Side-chain recognition between a minibinder and a Roseomonas hemerythrin domain

The target is a hemerythrin domain-containing protein from Roseomonas, and the sequence used here may represent just one domain of it.

Target sequence: MMVETAQQEGRVLRLCDGWRDEFEQRVRVLAEEHAALRNLCDRLERIADDLPRQPAAEERQAVIRDLQSLMGRHQQREDAFLSSLLRGQGSTPLERGLLARIRWHHAQDEMHARDLSCALQAARPEGFPIGAEAMGYMLRCFFDGCRRAMAFEELAILVLARQRLSGRAAGILIQSLGSLQEP

The site is a largely helical surface with an adjoining stretch of the C-terminal tail, and it mixes hydrophobic and charged side chains. The binder has 65 residues arranged in two helices.

Starting binder sequence: MSIAEELVSLIILYTQYFFIYRQLEYKFKKSGNKKIKKILKKLKKTQKKLRKKFKKALKKFLKSF

The predicted pose of the binder on its target:
Amino acid sequence: MMVETAQQEGRVLRLCDGWRDEFEQRVRVLAEEHAALRNLCDRLERIADDLPRQPAAEERQAVIRDLQSLMGRHQQREDAFLSSLLRGQGSTPLERGLLARIRWHHAQDEMHARDLSCALQAARPEGFPIGAEAMGYMLRCFFDGCRRAMAFEELAILVLARQRLSGRAAGILIQSLGSLQEP
Amino acid sequence: MSIAEELVSLIILYTQYFFIYRQLEYKFKKSGNKKIKKILKKLKKTQKKLRKKFKKALKKFLKSF
């Protein structure tokens, strides 16, 4: 239950409100980044579905750029946000486990994005050197893995932040988790 | 086990089953193997049950706010 508190209680209430506003902004940024990554996953899925037909050069270069830059930026911001959620109190085994799994996801996604980017860059008019079947497997491992990781991350933030989230911030995360329900 | 731990367990299981489902679905499209199709049907049923449990647990967790 969100309760509006009287302003006569002063600066303590304002600091609490400012802190919730900052968390809400961080959640909005993270949700936007996950939406961009889901868009990347959708584009990669279309490329995989169309194989052995190759994507247009412009589309191929666009997904390569996003694999190289969007992932790293997102992972850095998310790591910083998660670290801020754990500061100021001791962490439980659950909280430590959530963070460890997210870091493992980030390391795996970074490695797979690098491999996928290299494979896409190697495209030739006659096909991918690794072949269409291997390319398709590589694409699908990445975009399904990335979608799985984002869903876990969204739930983890909901759990880690808990009562520190406003109803609006929690709603943003719940809405992002909505895509979990249907492939 | 707390409701938070239940949610984490459910999302791990659901996303693992979804990932396996998608990999097997691709193999089925390439081979037409009827044994894979049968496994896919079982995985879909399990995913549906896990999704329902997750939604219920999430509702309980949100009530604790």
């Amino acid at each position: 239950m969100m309760v509006e508190t009287a302003q006569q209680e002063g600066r303590v209430l304002r600091l609490c409100d400012g802190w919730r506003d900052e968390f809400e902004q961080r959640v909005r940024v993270l949700a936007e980044e996950h939406a961009a990554l889901r868009n990347l996953c959708d584009r990669l899925e279309r490329i995989a579905d169309d194989l052995p037909r190759q994507p247009a050069a412009e589309e191929r270069q666009a997904v390569i750029r996003d694999l190289q830059s969007l992932m790293g930026r997102h992972q850095q911001r998310e790591d910083a946000f998660l670290s801020s959620l754990l500061r100021g109190q001791g962490s439980t085994p659950l909280e430590r486990g959530l963070l460890a799994r997210i870091r493992w996801h980030h390391a795996q996604d970074e490695m797979h994005a690098r491999d996928l980017s290299c494979a896409l860059q190697a495209a030739r008019p006659e096909g991918f050197p690794i072949g269409a079947e291997a390319m398709g497997y590589m694409l699908r491992c990445f975009f399904d893995g990335c979608r799985r990781a984002m869903a876990f991350e969204e739930l983890a933030i909901l759990v880690l932040a808990r009562q520190r989230l406003s109803g609006r911030a929690a709603g943003i995360l719940i809405q992002s988790l909505g895509s979990l329900q249907e492939p | 086990m707390s409701i938070a731990e239940e949610l984490v367990s459910l999302i791990i299981l659901y996303t693992q089953y979804f990932f396996i489902y998608r990999q097997l679905e691709y193999k089925f499209k390439k081979s037409g193997n009827k044994k894979i199709k049968k496994i896919l049907k079982k995985l879909k049923k399990t995913q549906k049950k896990l999704r329902k449990k997750f939604k219920k647990a999430l509702k309980k967790f949100l009530k604790s706010f």

All structures and changes in binding described here come from a computational model that evaluates predicted interfaces, and none is measured. Each design makes one substitution in the parent sequence, meaning the best binder up to that point.

The first design, p.Arg22Phe, is predicted to bind much more weakly. In the parent, Arg22 of the binder's first helix forms salt bridges with target Glu45 and Asp144, despite lying near target Arg147. The variant has no reliable modelled pose, but a plausible explanation is that an uncharged ring leaves these carboxylates without their partner.

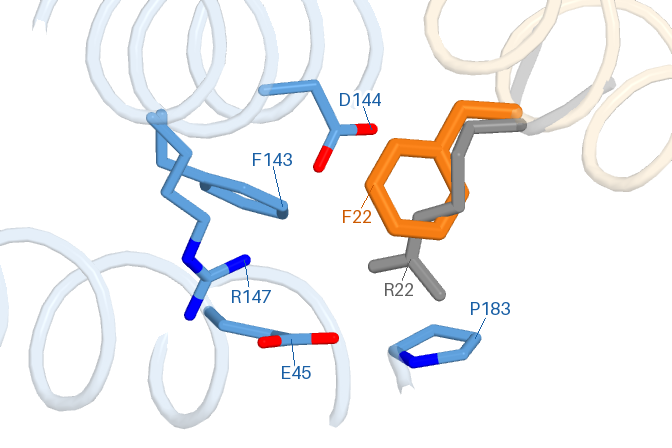
The p.Arg22Phe variant is laid onto the parent's pose near target Glu45, Asp144 and Arg147, with the old side chain gray, the new one orange and target residues blue. Each close-up shows one of several predicted models, with close polar atoms joined by dashes; the description keeps to bonds found in a majority of the models.

At the same position, p.Arg22Asn is expected to reduce affinity. Asparagine still touches target Asp144 and hydrogen bonds to it, but the short, neutral amide forms no salt bridge and loses Glu45. New contacts elsewhere, including a salt bridge from binder Lys30 to target Glu133, apparently do not compensate.

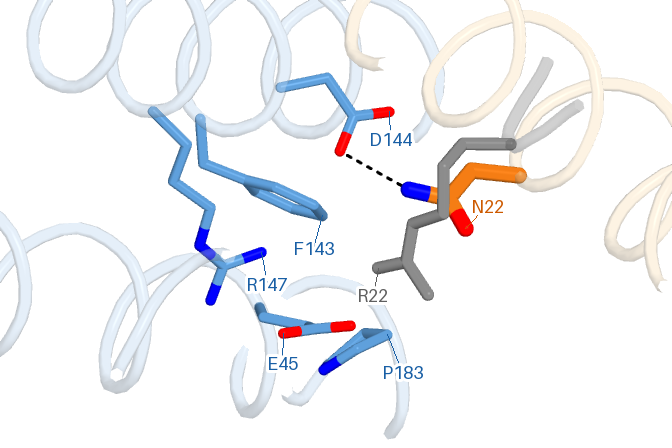
The p.Arg22Asn substitution is shown with target Glu45, Asp144 and Arg147.

The substitution p.Thr15Asp is expected to hurt binding severely. Binder Thr15, in the first helix, rests against target Arg148, so an acid might seem a natural fit. However, the model cannot place this variant with confidence, leaving no contacts to explain the result. The position may be too enclosed for a charge.

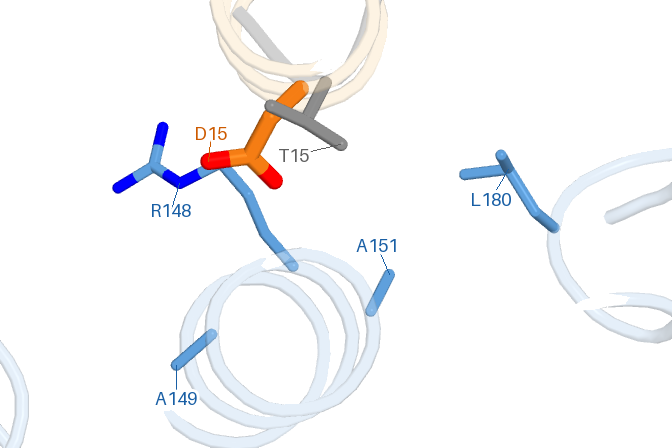
The p.Thr15Asp variant is laid onto the parent's pose beside target Arg148, Ala151 and Leu180.

With p.Phe19Tyr, the design is expected to be a weaker binder. One turn further along the helix, binder Phe19 lies across target Asp144, Gly145 and Arg148, whereas tyrosine keeps only Asp144. Glycine lets a flat ring approach a helix closely, and the added hydroxyl probably disturbs that fit.

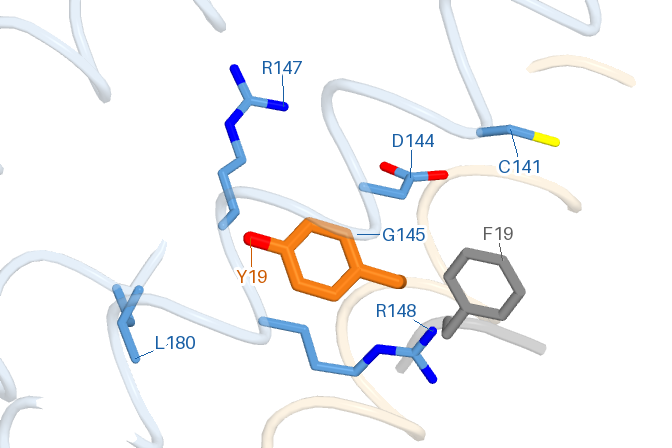
The p.Phe19Tyr substitution is shown with target Asp144, Gly145 and Arg148.

At the binder's C-terminus, p.Phe65Leu is expected to enhance affinity. Phenylalanine touches target Leu158 and Arg162, while leucine keeps only Arg162, and binder Arg51 gains a contact with target Glu182. A smaller terminal residue may let the second helix settle more comfortably, although the contacts give no clear reason. This design becomes the parent sequence.

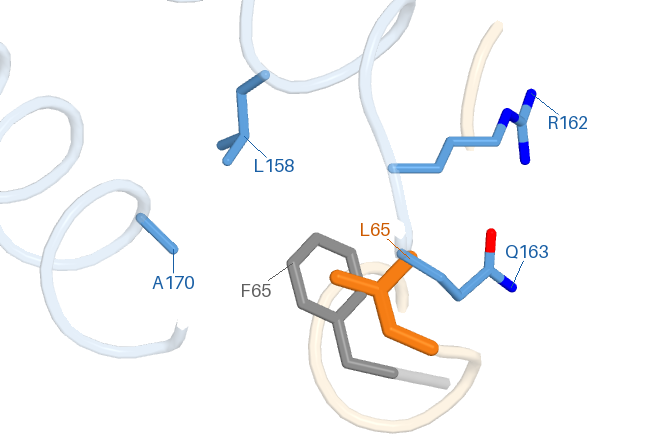
The p.Phe65Leu substitution is shown with target Leu158, Arg162 and Gln163.

The design carrying p.Ile11Gln is predicted to bind more tightly. In the first helix, binder Ile11 sits among target Ala151, Phe152, Leu155 and Leu180. Glutamine stays against Phe152 and Leu155 and hydrogen bonds to the backbone of Ala151. Nearby, binder Tyr14 trades its packing on target Leu180 for a hydrogen bond to that residue's backbone, and binder Thr15 gains one to target Arg148. The result suggests that a polar group can suit a hydrophobic patch when the main chain offers it a partner. Gln11 is carried forward.

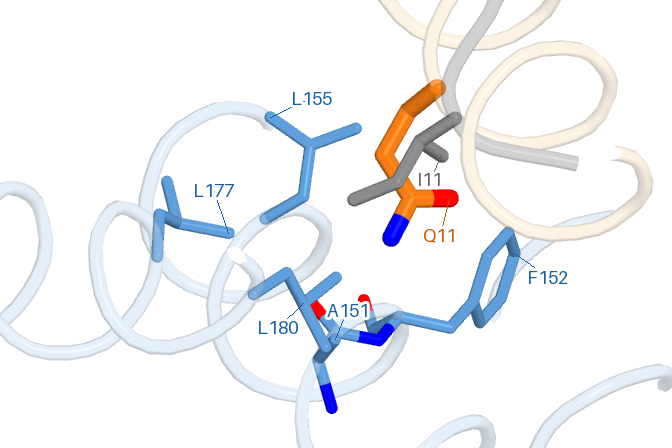
The p.Ile11Gln substitution is shown with target Ala151, Phe152, Leu155 and Leu180.

A large loss of affinity is expected from p.Tyr14Arg. The hydrogen bond from binder Tyr14 to the backbone of target Leu180 disappears, and arginine merely leans on target Gln181. Binder Gln11 also loses target Phe152, and Thr15 its hydrogen bond to target Arg148. A rigid ring with a polar tip probably holds the target's tail better than a flexible cation does.

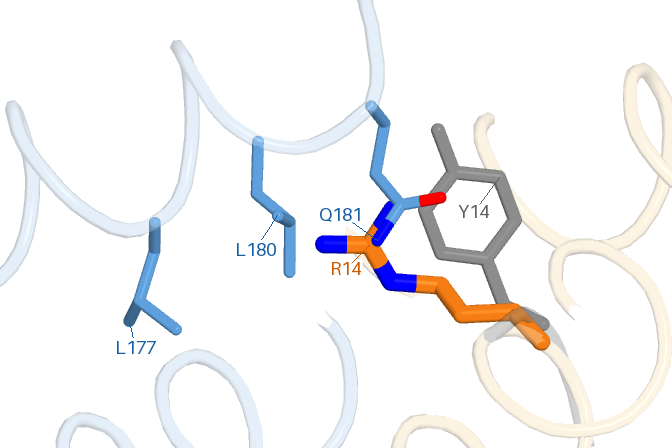
The p.Tyr14Arg substitution is shown with target Leu177, Leu180 and Gln181.

The next design, p.Arg22Ile, is expected to be a far weaker binder. In place of the salt bridges to target Glu45 and Asp144, isoleucine makes packing contacts with Tyr137, Cys141 and Asp144. The binder shifts on the target, and its Gln11 and Thr15 lose their hydrogen bonds. Aromatic, polar and aliphatic replacements all fare worse than Arg22, which points to a need for its positive charge and reach.

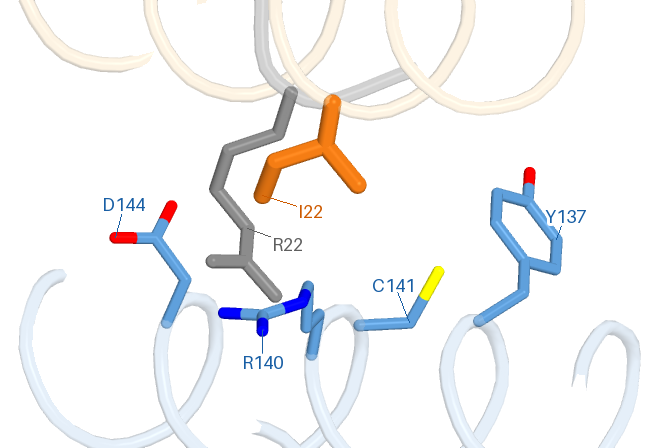
The p.Arg22Ile substitution is shown with the old binder laid onto the new pose, beside target Tyr137, Arg140, Cys141 and Asp144.

In the first helix, p.Gln16Val is expected to reduce affinity sharply. Binder Gln16 only grazes target Arg148, and valine makes no lasting contact with the target. Binder Thr15 loses its hydrogen bond to Arg148, and that of Tyr14 moves from the backbone of target Leu180 to Gln181. These changes hardly explain so large an effect, though valine is a modest helix former and offers nothing to a charged neighbour.

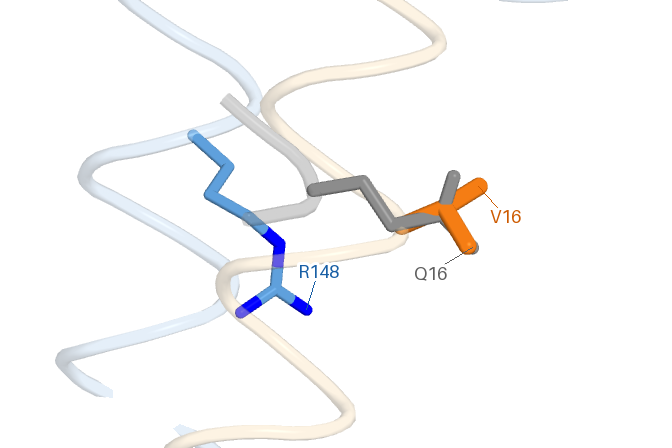
The p.Gln16Val substitution is shown with target Arg148.

At that same position, p.Gln16Asp is expected to help binding. Where glutamine made only glancing contact, aspartate forms salt bridges with target Arg101 and Arg148. The hydrogen bonds of binder Tyr14 and Thr15 change just as they do with valine, so charge pairing is the likelier source of the difference. Compared with p.Thr15Asp, this design shows how much the exact placement of an acid can matter. Asp16 joins the parent sequence.

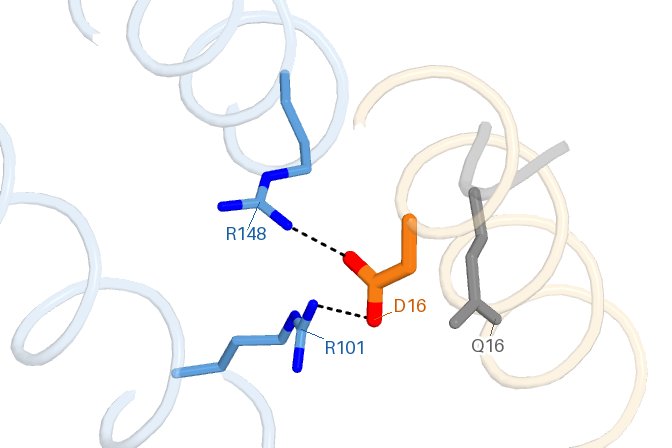
The p.Gln16Asp substitution is shown with target Arg101 and Arg148.

In the second helix, p.Phe54Tyr gives a design that is predicted to bind more tightly. Binder Phe54 contacts target Leu180. Tyrosine preserves this contact, adds packing against target Leu177 and hydrogen bonds to the Leu177 backbone. The hydroxyl finds a partner here, unlike at position 19, and this seems to outweigh hydrophobic contacts lost by binder Val8, Gln11 and Leu62. The substitution is retained.

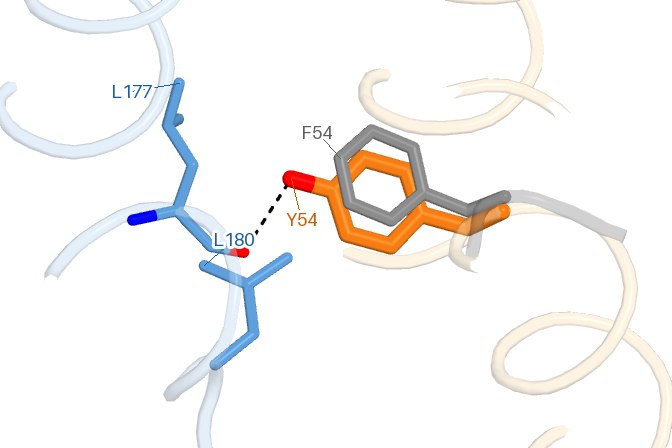
The p.Phe54Tyr substitution is shown with target Leu177 and Leu180.

Further along that helix, p.Phe61Tyr is expected to leave affinity essentially unchanged. Binder Phe61 lies against target Leu158, Val159 and Arg162. Tyrosine keeps Leu158 and Val159 but loses Arg162 and gains no hydrogen bond to the target. Either ring appears able to cover the hydrophobic surface, and the parent keeps Phe61.

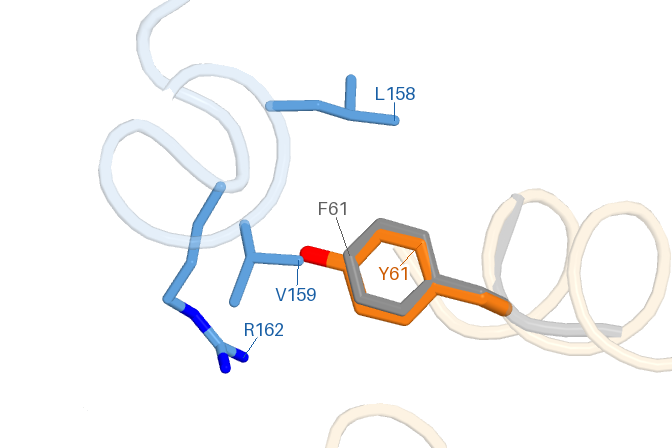
The p.Phe61Tyr substitution is shown with target Leu158, Val159 and Arg162.

The substitution p.Leu7His is expected to hurt binding greatly. Early in the first helix, binder Leu7 nestles against target Leu155. No dependable pose emerges for the variant, so the cause is uncertain, but a polar imidazole is probably a poor match for this aliphatic surface.

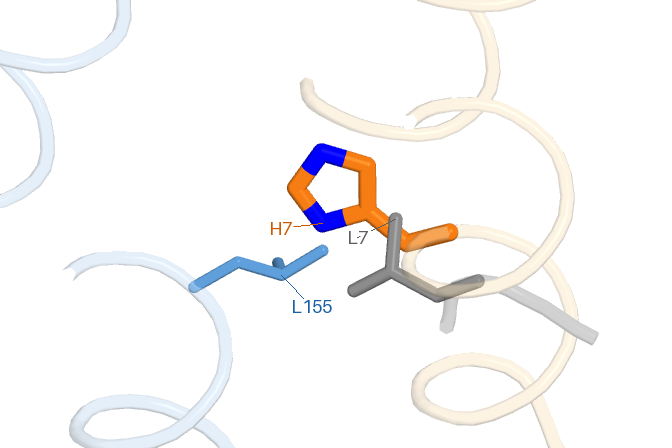
The p.Leu7His variant is laid onto the parent's pose beside target Leu155.

With p.Lys30Ser, predicted binding stays about the same. Binder Lys30, at the far end of the first helix, touches target Glu133 without forming a salt bridge in this parent, and serine scarcely reaches it. This peripheral contact seems to contribute little, and the parent is unchanged.

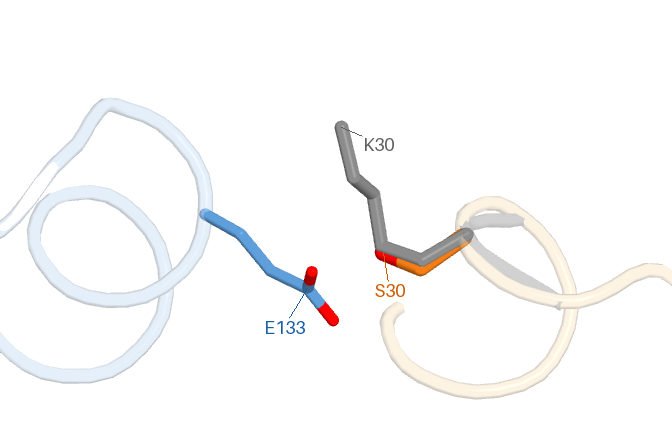
The p.Lys30Ser substitution is shown with target Glu133.

Near the binder's N-terminus, p.Glu5Arg is expected to make little difference to affinity. Binder Glu5 rests on target Leu94, which arginine only brushes. Neither residue pairs with a target charge, which may be why the reversal is tolerated. Glu5 stays.

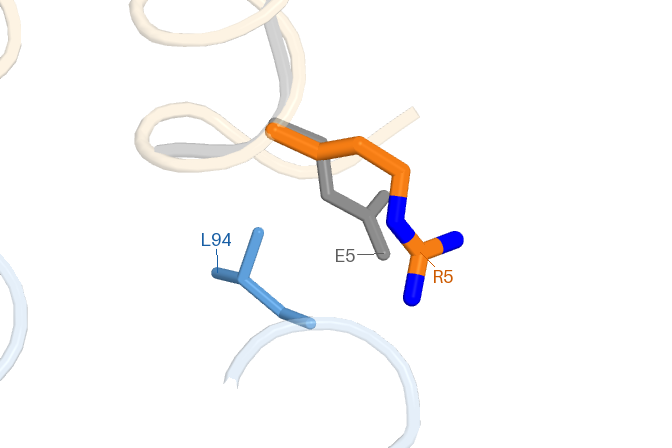
The p.Glu5Arg substitution is shown with target Leu94.

The best design overall combines p.Ile11Gln, p.Gln16Asp, p.Phe54Tyr and p.Phe65Leu. It is predicted to bind much more tightly than the starting sequence, and its interface is modelled with confidence.

Final binder sequence: MSIAEELVSLQILYTDYFFIYRQLEYKFKKSGNKKIKKILKKLKKTQKKLRKKYKKALKKFLKSL

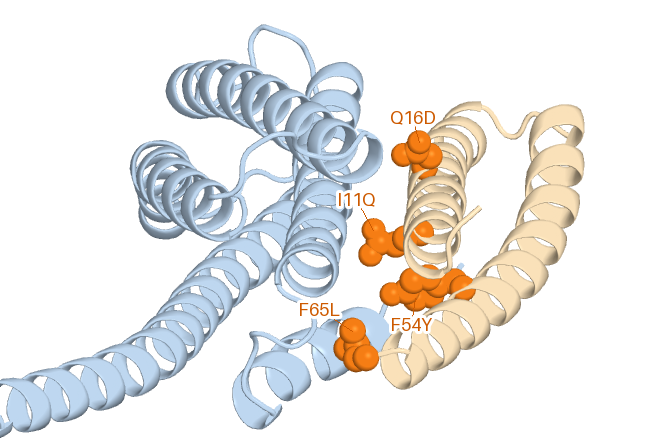
The whole final complex is shown with the target pale blue, the binder pale orange and the side chains that differ from the start as orange spheres.

For this target, the predictions favor a first helix that matches the surface charges precisely, with arginine at binder position 22 for target Glu45 and Asp144, and aspartate at 16 for target Arg101 and Arg148. They also favor side chains that combine packing with a hydrogen bond to the target's backbone: Gln11 to Ala151, Tyr14 to the tail around Leu180 and Gln181, and Tyr54 to Leu177. Close packing is expected from binder Leu7 on target Leu155, Thr15 on Arg148, Phe19 over Gly145, and either tested ring at 61 on Leu158 and Val159. Leucine is preferred to phenylalanine at 65, while positions 5 and 30 appear tolerant.

The predictions argue against a neutral residue at binder position 22, histidine at 7, arginine at 14, aspartate at 15, valine at 16 and an added hydroxyl at 19. In these models, a new polar group is favored where it reaches a specific partner while the surrounding packing largely holds.